# Mutating a minibinder against ribosomal protein eL18

The target was large ribosomal subunit protein eL18 from Nanoarchaeum equitans.

Target sequence: MVKPTGPTDVNVRKLIRQLEKTKRPIFKYIAELLSKPKRRKKHFVVNLWKIEKHSNDGDTIIVPGKVLGSGELTKDVKVVALSFSQTALEKLKDKAIYLENFVEQAKDKKLPNTKILI

Starting binder: HLSLLEKLKKKFKSYKKRVKEYKKNKEISIEDIKAEIMILAMKIKSKKDKKIARKIRREAEKELFEAQA

Predicted structure:
């Protein structure tokens, strides 16, 4: 049994391995961020208003954590995250992409308007 | 052989050139190059070198943010 405060979720550990296998620096960095202790993961909780503030139409925004539904998102962007609150899912609808699915689609592609938001 | 800090400084010089190129052609995957800087900075353990590494991380974020504005 793994430490209770680290990335103990089997799905998160599988995702970290998936990210590292890509050999892409951007995905390796995300894996490092997801590996941080629970206390530091507080910095990876992002609300919609922050995404709106730091994005432009056509961007892909990667949050290495959870997206919450506070605020509005009017920009035409893709939002990639580990998890989403119910409110965030309702507001994002088809803009929300789970990180494990995104990695499979994007591991061999150029990622021009892709940003990591913390 | 270069130290981790020297490798980081060299990568940051290359990054600054790539940010200028990114301003001209936004299709470049600049986040991969920034990620290399962030990973190298995470490996630095010395208190003295961590201070320098933190400054480089902040500057790299600032440079890209301004280029994306």
């Amino acid at each position: 049994m793994v430490k209770p405060t680290g990335p103990t979720d089997v799905n998160v550990r599988k995702l970290i391995r998936q990210l590292e296998k890509t050999k892409r620096p951007i995905f390796k960095y995300i894996a490092e961020l997801l590996s941080k202790p629970k206390r530091r993961k507080k910095h990876f909780v992002v609300n919609l208003w922050k995404i709106e503030k730091h994005s432009n139409d056509g961007d892909t925004i990667i949050v290495p954590g959870k997206v919450l539904g506070s605020g509005e998102l009017t920009k035409d962007v893709k939002v990639v995250a580990l998890s989403f609150s119910q409110t965030a899912l309702e507001k994002l609808k088809d803009k929300a992409i789970y990180l494990e699915n995104f990695v499979e689609q994007a591991k061999d592609k150029k990622l021009p308007n892709t940003k990591i938001l913390i | 052989h270069l130290s981790l800090l020297e490798k980081l400084k060299k990568k940051f010089k290359s990054y600054k050139k790539r940010v200028k190129e990114y301003k001209k052609n936004k299709e470049i995957s600049i986040e991969d190059i920034k990620a290399e800087i962030m990973i190298l900075a995470m490996k630095i353990k010395s208190k003295k070198d961590k201070k320098i590494a933190r400054k480089i991380r902040r500057e790299a974020e600032k440079e890209l943010f301004e280029a994306q504005a």

All structures were computed, and every verdict on binding came from a predicted interface score, not a measurement.

## 1. Q68E

In the starting binder, the first reference, Q68 on helix 3 rested against target K115. Q68E left predicted affinity about the same, and the reference stayed. The glutamate formed a salt bridge with K115, but exposed charge pairs often gain little over contact with water, which may explain the result.

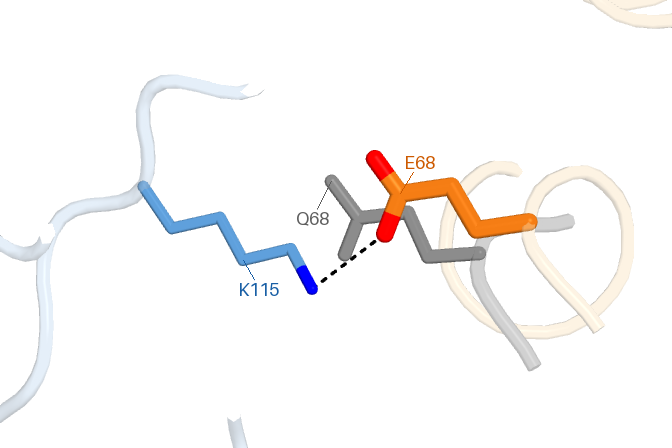
Q68E beside target K115, with the old side chain gray, the new one orange and the target blue. Each close-up shows one of several predicted models, with close polar atoms joined by dashes; the text follows the consensus of the predictions, so the two can differ.

## 2. Y22L and M38K

Y22 on binder helix 1 grazed target N113, while M38 on helix 2 lay against target Y29. The pair was predicted to be very harmful and was dropped. The binder could no longer be placed reliably. Putting a charge where methionine had covered an aromatic ring was a plausible cause, though neither mutation was tested alone.

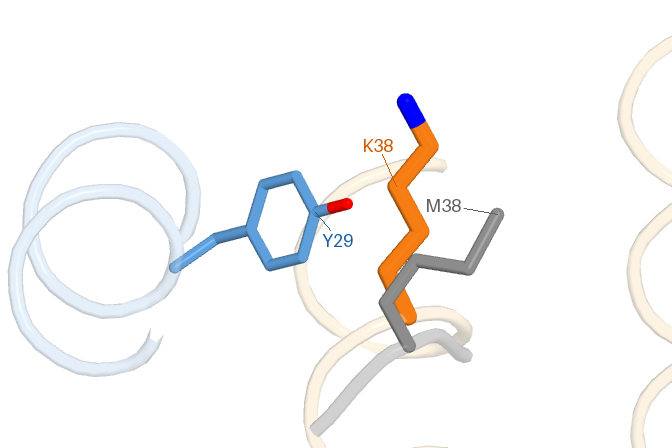
M38K next to target Y29.

## 3. Q68Y

This variant put tyrosine in place of the glutamine touching target K115. It was inferior by the score and was not kept. Y68 still met K115, and new hydrogen bonds appeared elsewhere, but binder D32 lost its hold on target P25 and I26. That loss may have outweighed the gains.

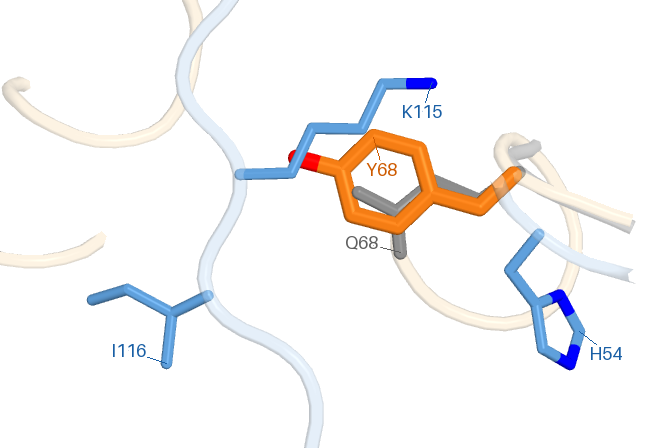
Q68Y near target H54, K115 and I116, with the old binder overlaid on the new pose.

## 4. K26I

Binder K26, a loop residue, only brushed target P112. With isoleucine there, predicted affinity decreased sharply, so lysine stayed. No dependable binding arrangement emerged. So faint a contact could not explain this; perhaps the loop tolerated a branched, hydrophobic residue poorly.

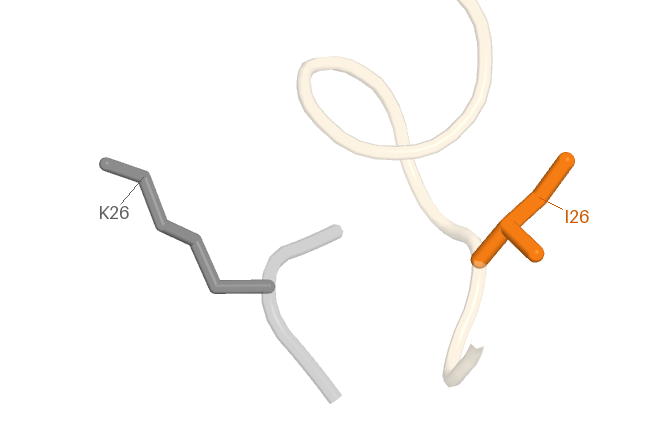
K26I with the old binder overlaid on the new pose and no target residue near enough to draw.

## 5. K34Y

K34 on binder helix 2 had no consistent contact with the target. K34Y was superior by the score and became the reference. The tyrosine itself only skimmed target Y29, but the binder shifted: its R57 hydrogen-bonded to Y29, and its F65 met target H54 and K115, while helix 2 gave up some packing. The benefit was probably indirect, arising from the new pose.

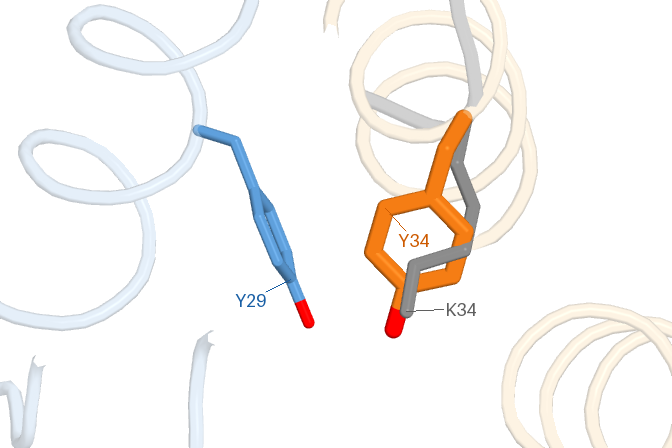
K34Y alongside target Y29.

## 6. L64Q

L64 on binder helix 3 lacked a steady target partner. L64Q was predicted to be harmless but no real help, and was left out. The glutamine reached target K115 and hydrogen-bonded to the backbone of target I116, while binder R57 lost its bond to target Y29. New hydrogen bonds may merely have replaced ones to water.

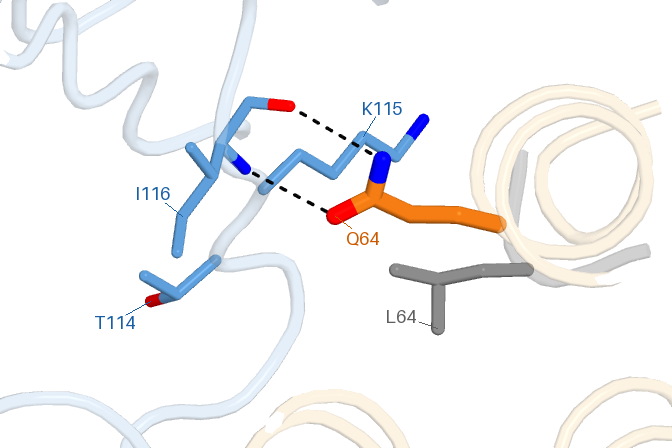
L64Q with target T114, K115 and I116.

## 7. A35Y and Q68D

A35 on binder helix 2 sat against target P25 and I26; binder Q68 touched target K115 and bonded to the T114 backbone. Together the mutations decreased predicted affinity, and neither was retained. Y35 additionally reached target Y29 and I116, but the pose moved and D68 disengaged. The ring may have displaced the helix, or the shorter aspartate may have fallen out of reach.

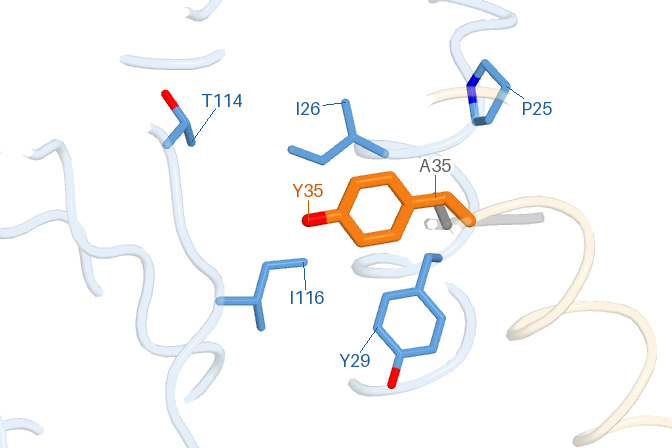
A35Y among target P25, I26, Y29, T114 and I116.

## 8. E31Y

E31, early in binder helix 2, leaned on target I26. The tyrosine variant was far inferior by the score and was discarded. It yielded no trustworthy pose to inspect, but a large, rigid ring may not have fitted between I26 and the target's L111–T114 stretch.

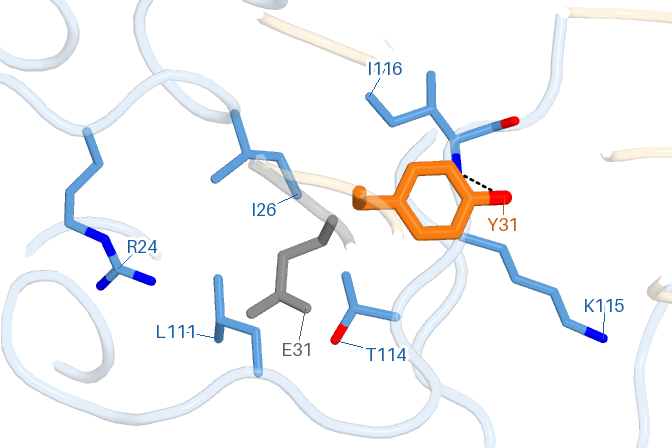
E31Y with nearby target residues, including I26, L111 and T114.

## 9. D32W and M38L

On binder helix 2, D32 touched target P25 and hydrogen-bonded to the I26 backbone, while M38 covered target Y29. Predicted affinity decreased steeply, leaving the reference unchanged. No convincing complex was modelled. Tryptophan cannot accept a backbone hydrogen bond as aspartate can, which made it a suspect, although M38L could have contributed.

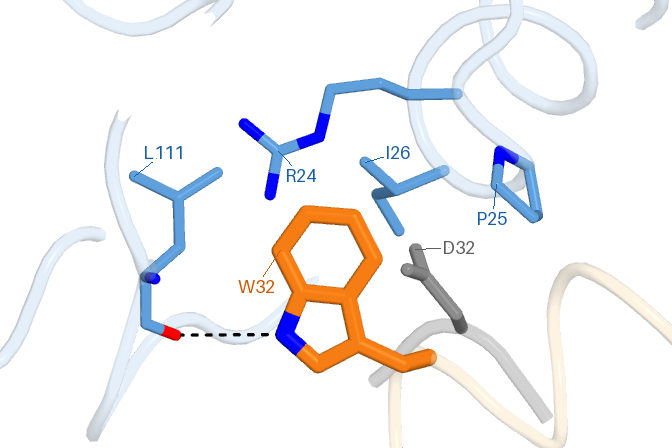
D32W near target R24, P25, I26 and L111.

## 10. E31Q

Here the binder glutamate lying on target I26 became its neutral amide. The mutation was predicted to be harmful and was set aside. Q31 kept that contact and bonded to the backbone of target L111, while binder R57 let go of target Y29. The contacts gave no clear cause, but removing the charge while staying polar was apparently no remedy.

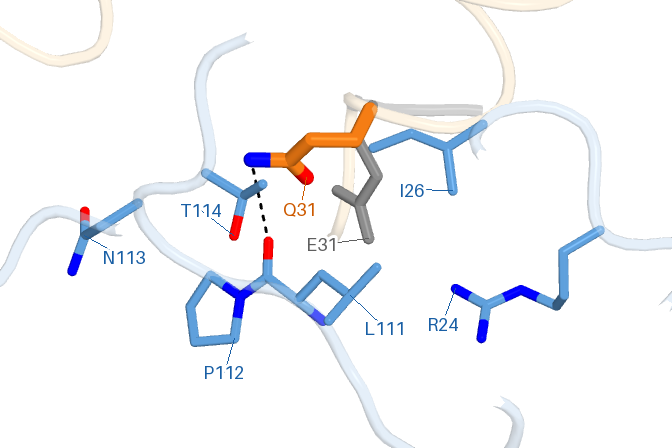
E31Q beside target R24, I26 and L111 through T114.

## 11. E31L and E61I

Binder E31 contacted target I26, and E61 on helix 3 made only glancing contact with target I116. Predicted affinity increased, and both mutations entered the reference. L31 nestled against target I26, L111 and T114, whereas I61 had no lasting partner, and the bond from binder R57 to target Y29 disappeared. Leucine probably suited this largely nonpolar patch, though this variant alone could not assign credit.

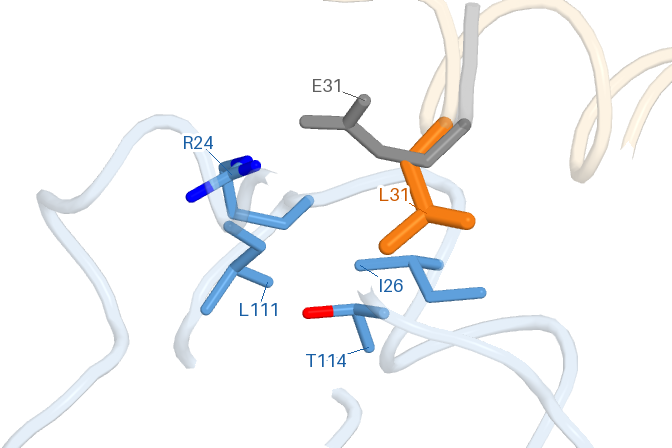
E31L amid target R24, I26, L111 and T114.

## 12. L31E

Binder L31, seated against target I26, L111 and T114, reverted to glutamate while I61 remained. By the score, the result was greatly inferior, so leucine stayed. E31 touched T114 and bonded to the target's N113 backbone, but left I26 and L111. This isolated position 31 and suggested that its hydrophobic packing had driven the previous gain.

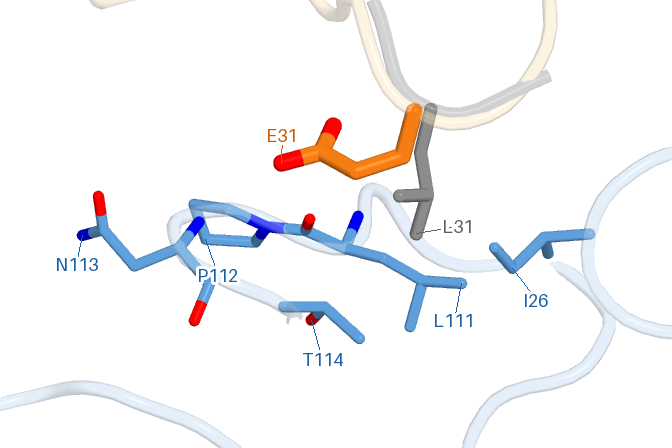
L31E with target I26 and L111 through T114.

## 13. E36L and Q68H

E36 on binder helix 2 touched target P25; binder Q68 met target N113 and K115 and bonded to the T114 backbone. The combination was predicted to be harmful and was not adopted. Both new residues preserved those contacts, and H68 added hydrogen bonds to target N56 and N113. The contacts therefore did not explain the decline.

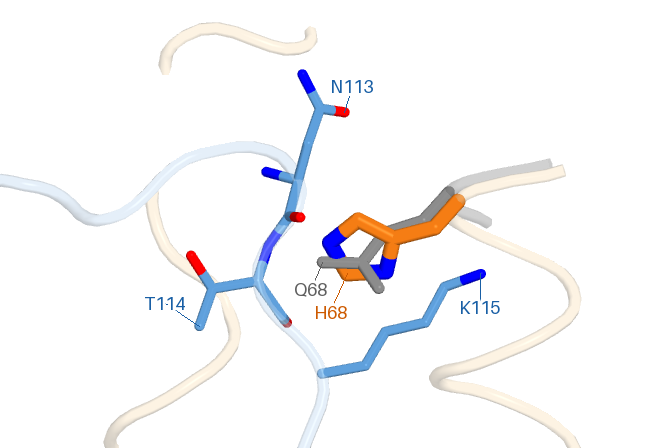
Q68H next to target N113, T114 and K115.

## 14. F65Q

F65 on binder helix 3 lay against target K115. F65Q was predicted to be slightly helpful and was carried forward. Q65 made no persistent target contact, but binder A35 regained its packing with target Y29. Removing a bulky ring at the edge may have let helix 2 settle a little better.

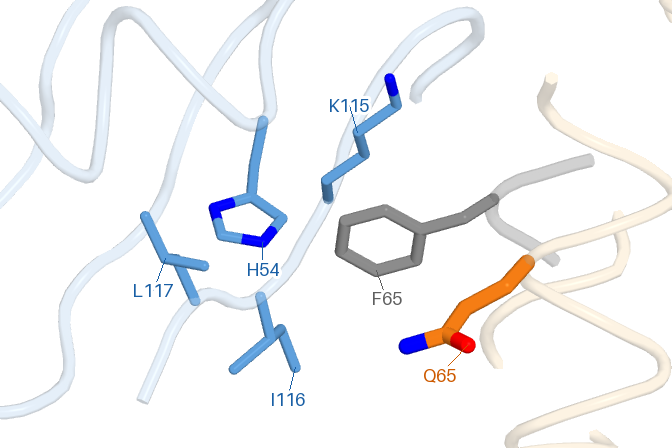
F65Q near target H54, K115, I116 and L117.

## 15. M42L

M42, farther along binder helix 2, rested on target Y29 and E32. Leucine decreased predicted affinity, so methionine remained. L42 touched the same residues, while binder Q68 lost contact with target K115. Possibly the flexible, unbranched methionine followed this surface more closely.

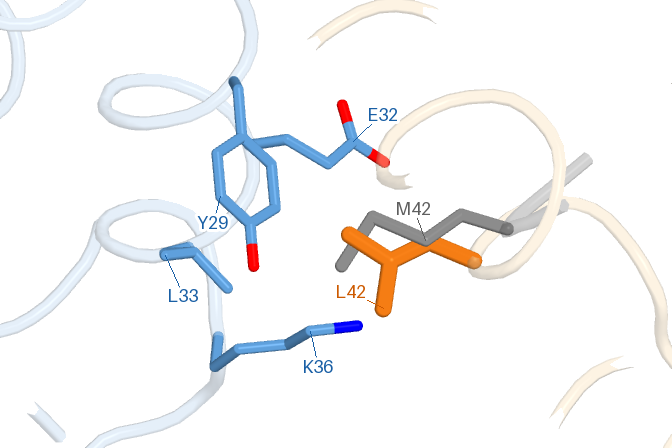
M42L with target Y29, E32, L33 and K36.

## 16. L31Q

Glutamine replaced the binder leucine that spanned target I26, L111 and T114. This was predicted to be strongly harmful, and the reference held. Q31 kept I26 and T114 and bonded to the latter's backbone, but lost L111. As with glutamate, a hydrogen bond seemed a poor substitute for nonpolar packing.

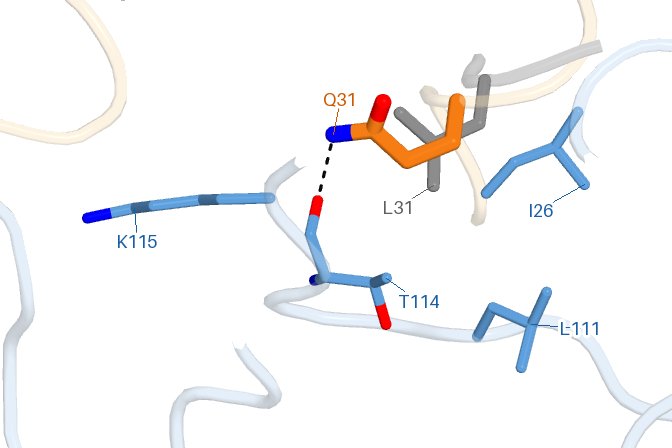
L31Q among target I26, L111, T114 and K115.

## 17. M38W

Binder M38, which lay on target Y29, became tryptophan. Predicted affinity decreased greatly, and the mutation was rejected. W38 still touched Y29, but binder A35 no longer did, and binder K50 came near the similarly charged target R40. The bulky ring probably disturbed the seating of helix 2.

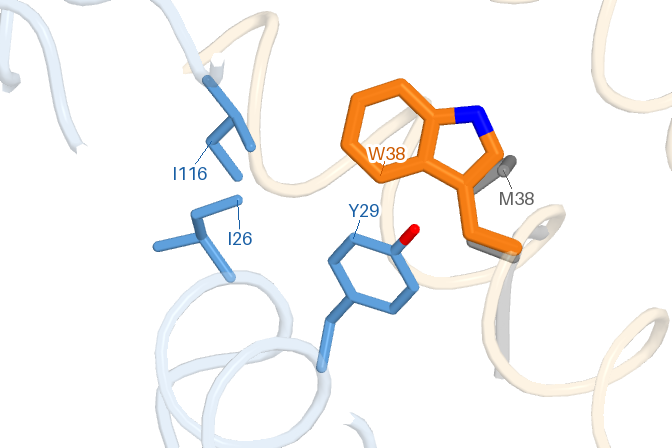
M38W beside target I26, Y29 and I116.

## 18. L31Q and M38F

Binder L31 had packed with target I26, L111 and T114, and M38 with target Y29. The double mutant was much inferior by the score and went no further. Q31 missed L111, and although F38 reached Y29, binder A35 and I39 both lost it. L31Q alone had already caused a large drop, so phenylalanine's share was unclear.

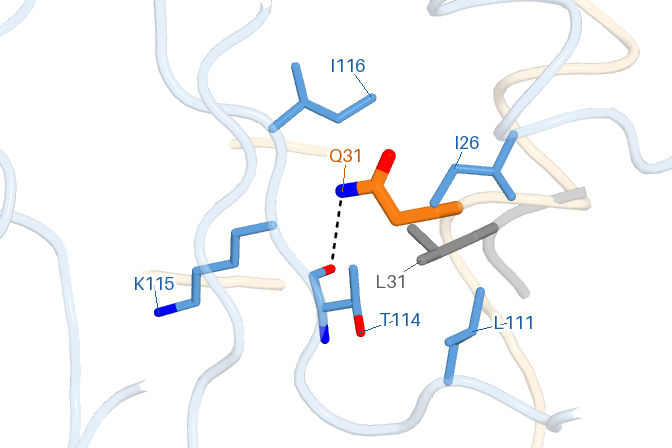
L31Q near target I26, L111, T114, K115 and I116.

## 19. L31I and A35F

Binder L31 occupied the target's I26, L111 and T114 patch, and A35 fitted against target P25, I26 and Y29. These mutations were predicted to be severely harmful and were not kept. The binder's placement became uncertain. Phenylalanine may have crowded the alanine's space, but isoleucine's different branching could also have mattered.

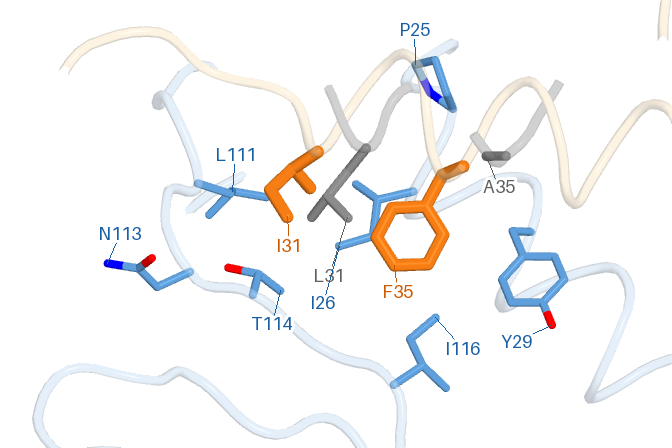
A35F and L31I with surrounding target residues, including P25, I26, Y29, L111 and T114.

## The final design and what the predictions favored

The best design was variant 14: HLSLLEKLKKKFKSYKKRVKEYKKNKEISILDIYAEIMILAMKIKSKKDKKIARKIRREAIKELQEAQA

It carried E31L, K34Y, E61I and F65Q and was far superior to the start by the score, with moderate confidence in its predicted interface.

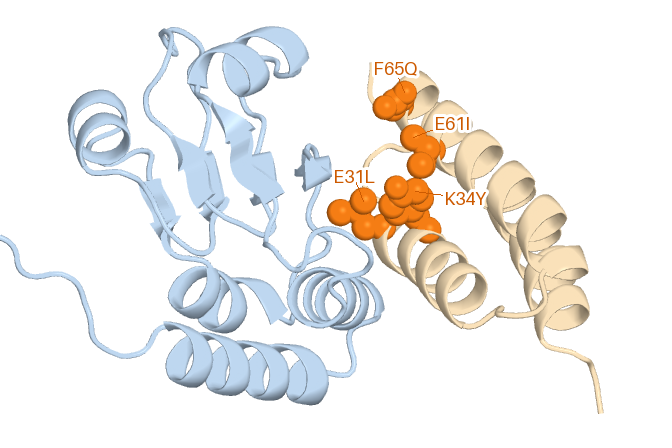
The final complex, with the target pale blue, the binder pale orange and the side chains that differ from the start as orange spheres.

Binder helix 2 carried most of the modelled interface. The clearest preference was for leucine at position 31, against target I26, L111 and T114; glutamate, glutamine and tyrosine all fared worse. Around target Y29, the predictions favored flexible methionines, over tryptophan at binder position 38 and over leucine at 42. Binder I39 packed there too but was never varied.

The predictions also supported keeping binder D32, which paired with target R24 and bonded to the I26 backbone, a small A35, and E36 beside target P25, although these were only changed alongside other mutations. At the binder's margins, they favored tyrosine at 34 and, slightly, glutamine at 65, both probably through seating. Nothing tried improved on binder Q68 against target T114 and K115.

On these predictions, the things to avoid were aromatic rings at binder positions 31, 32, 35 and 38, isoleucine at loop position 26, and trading snug nonpolar packing for extra hydrogen bonds.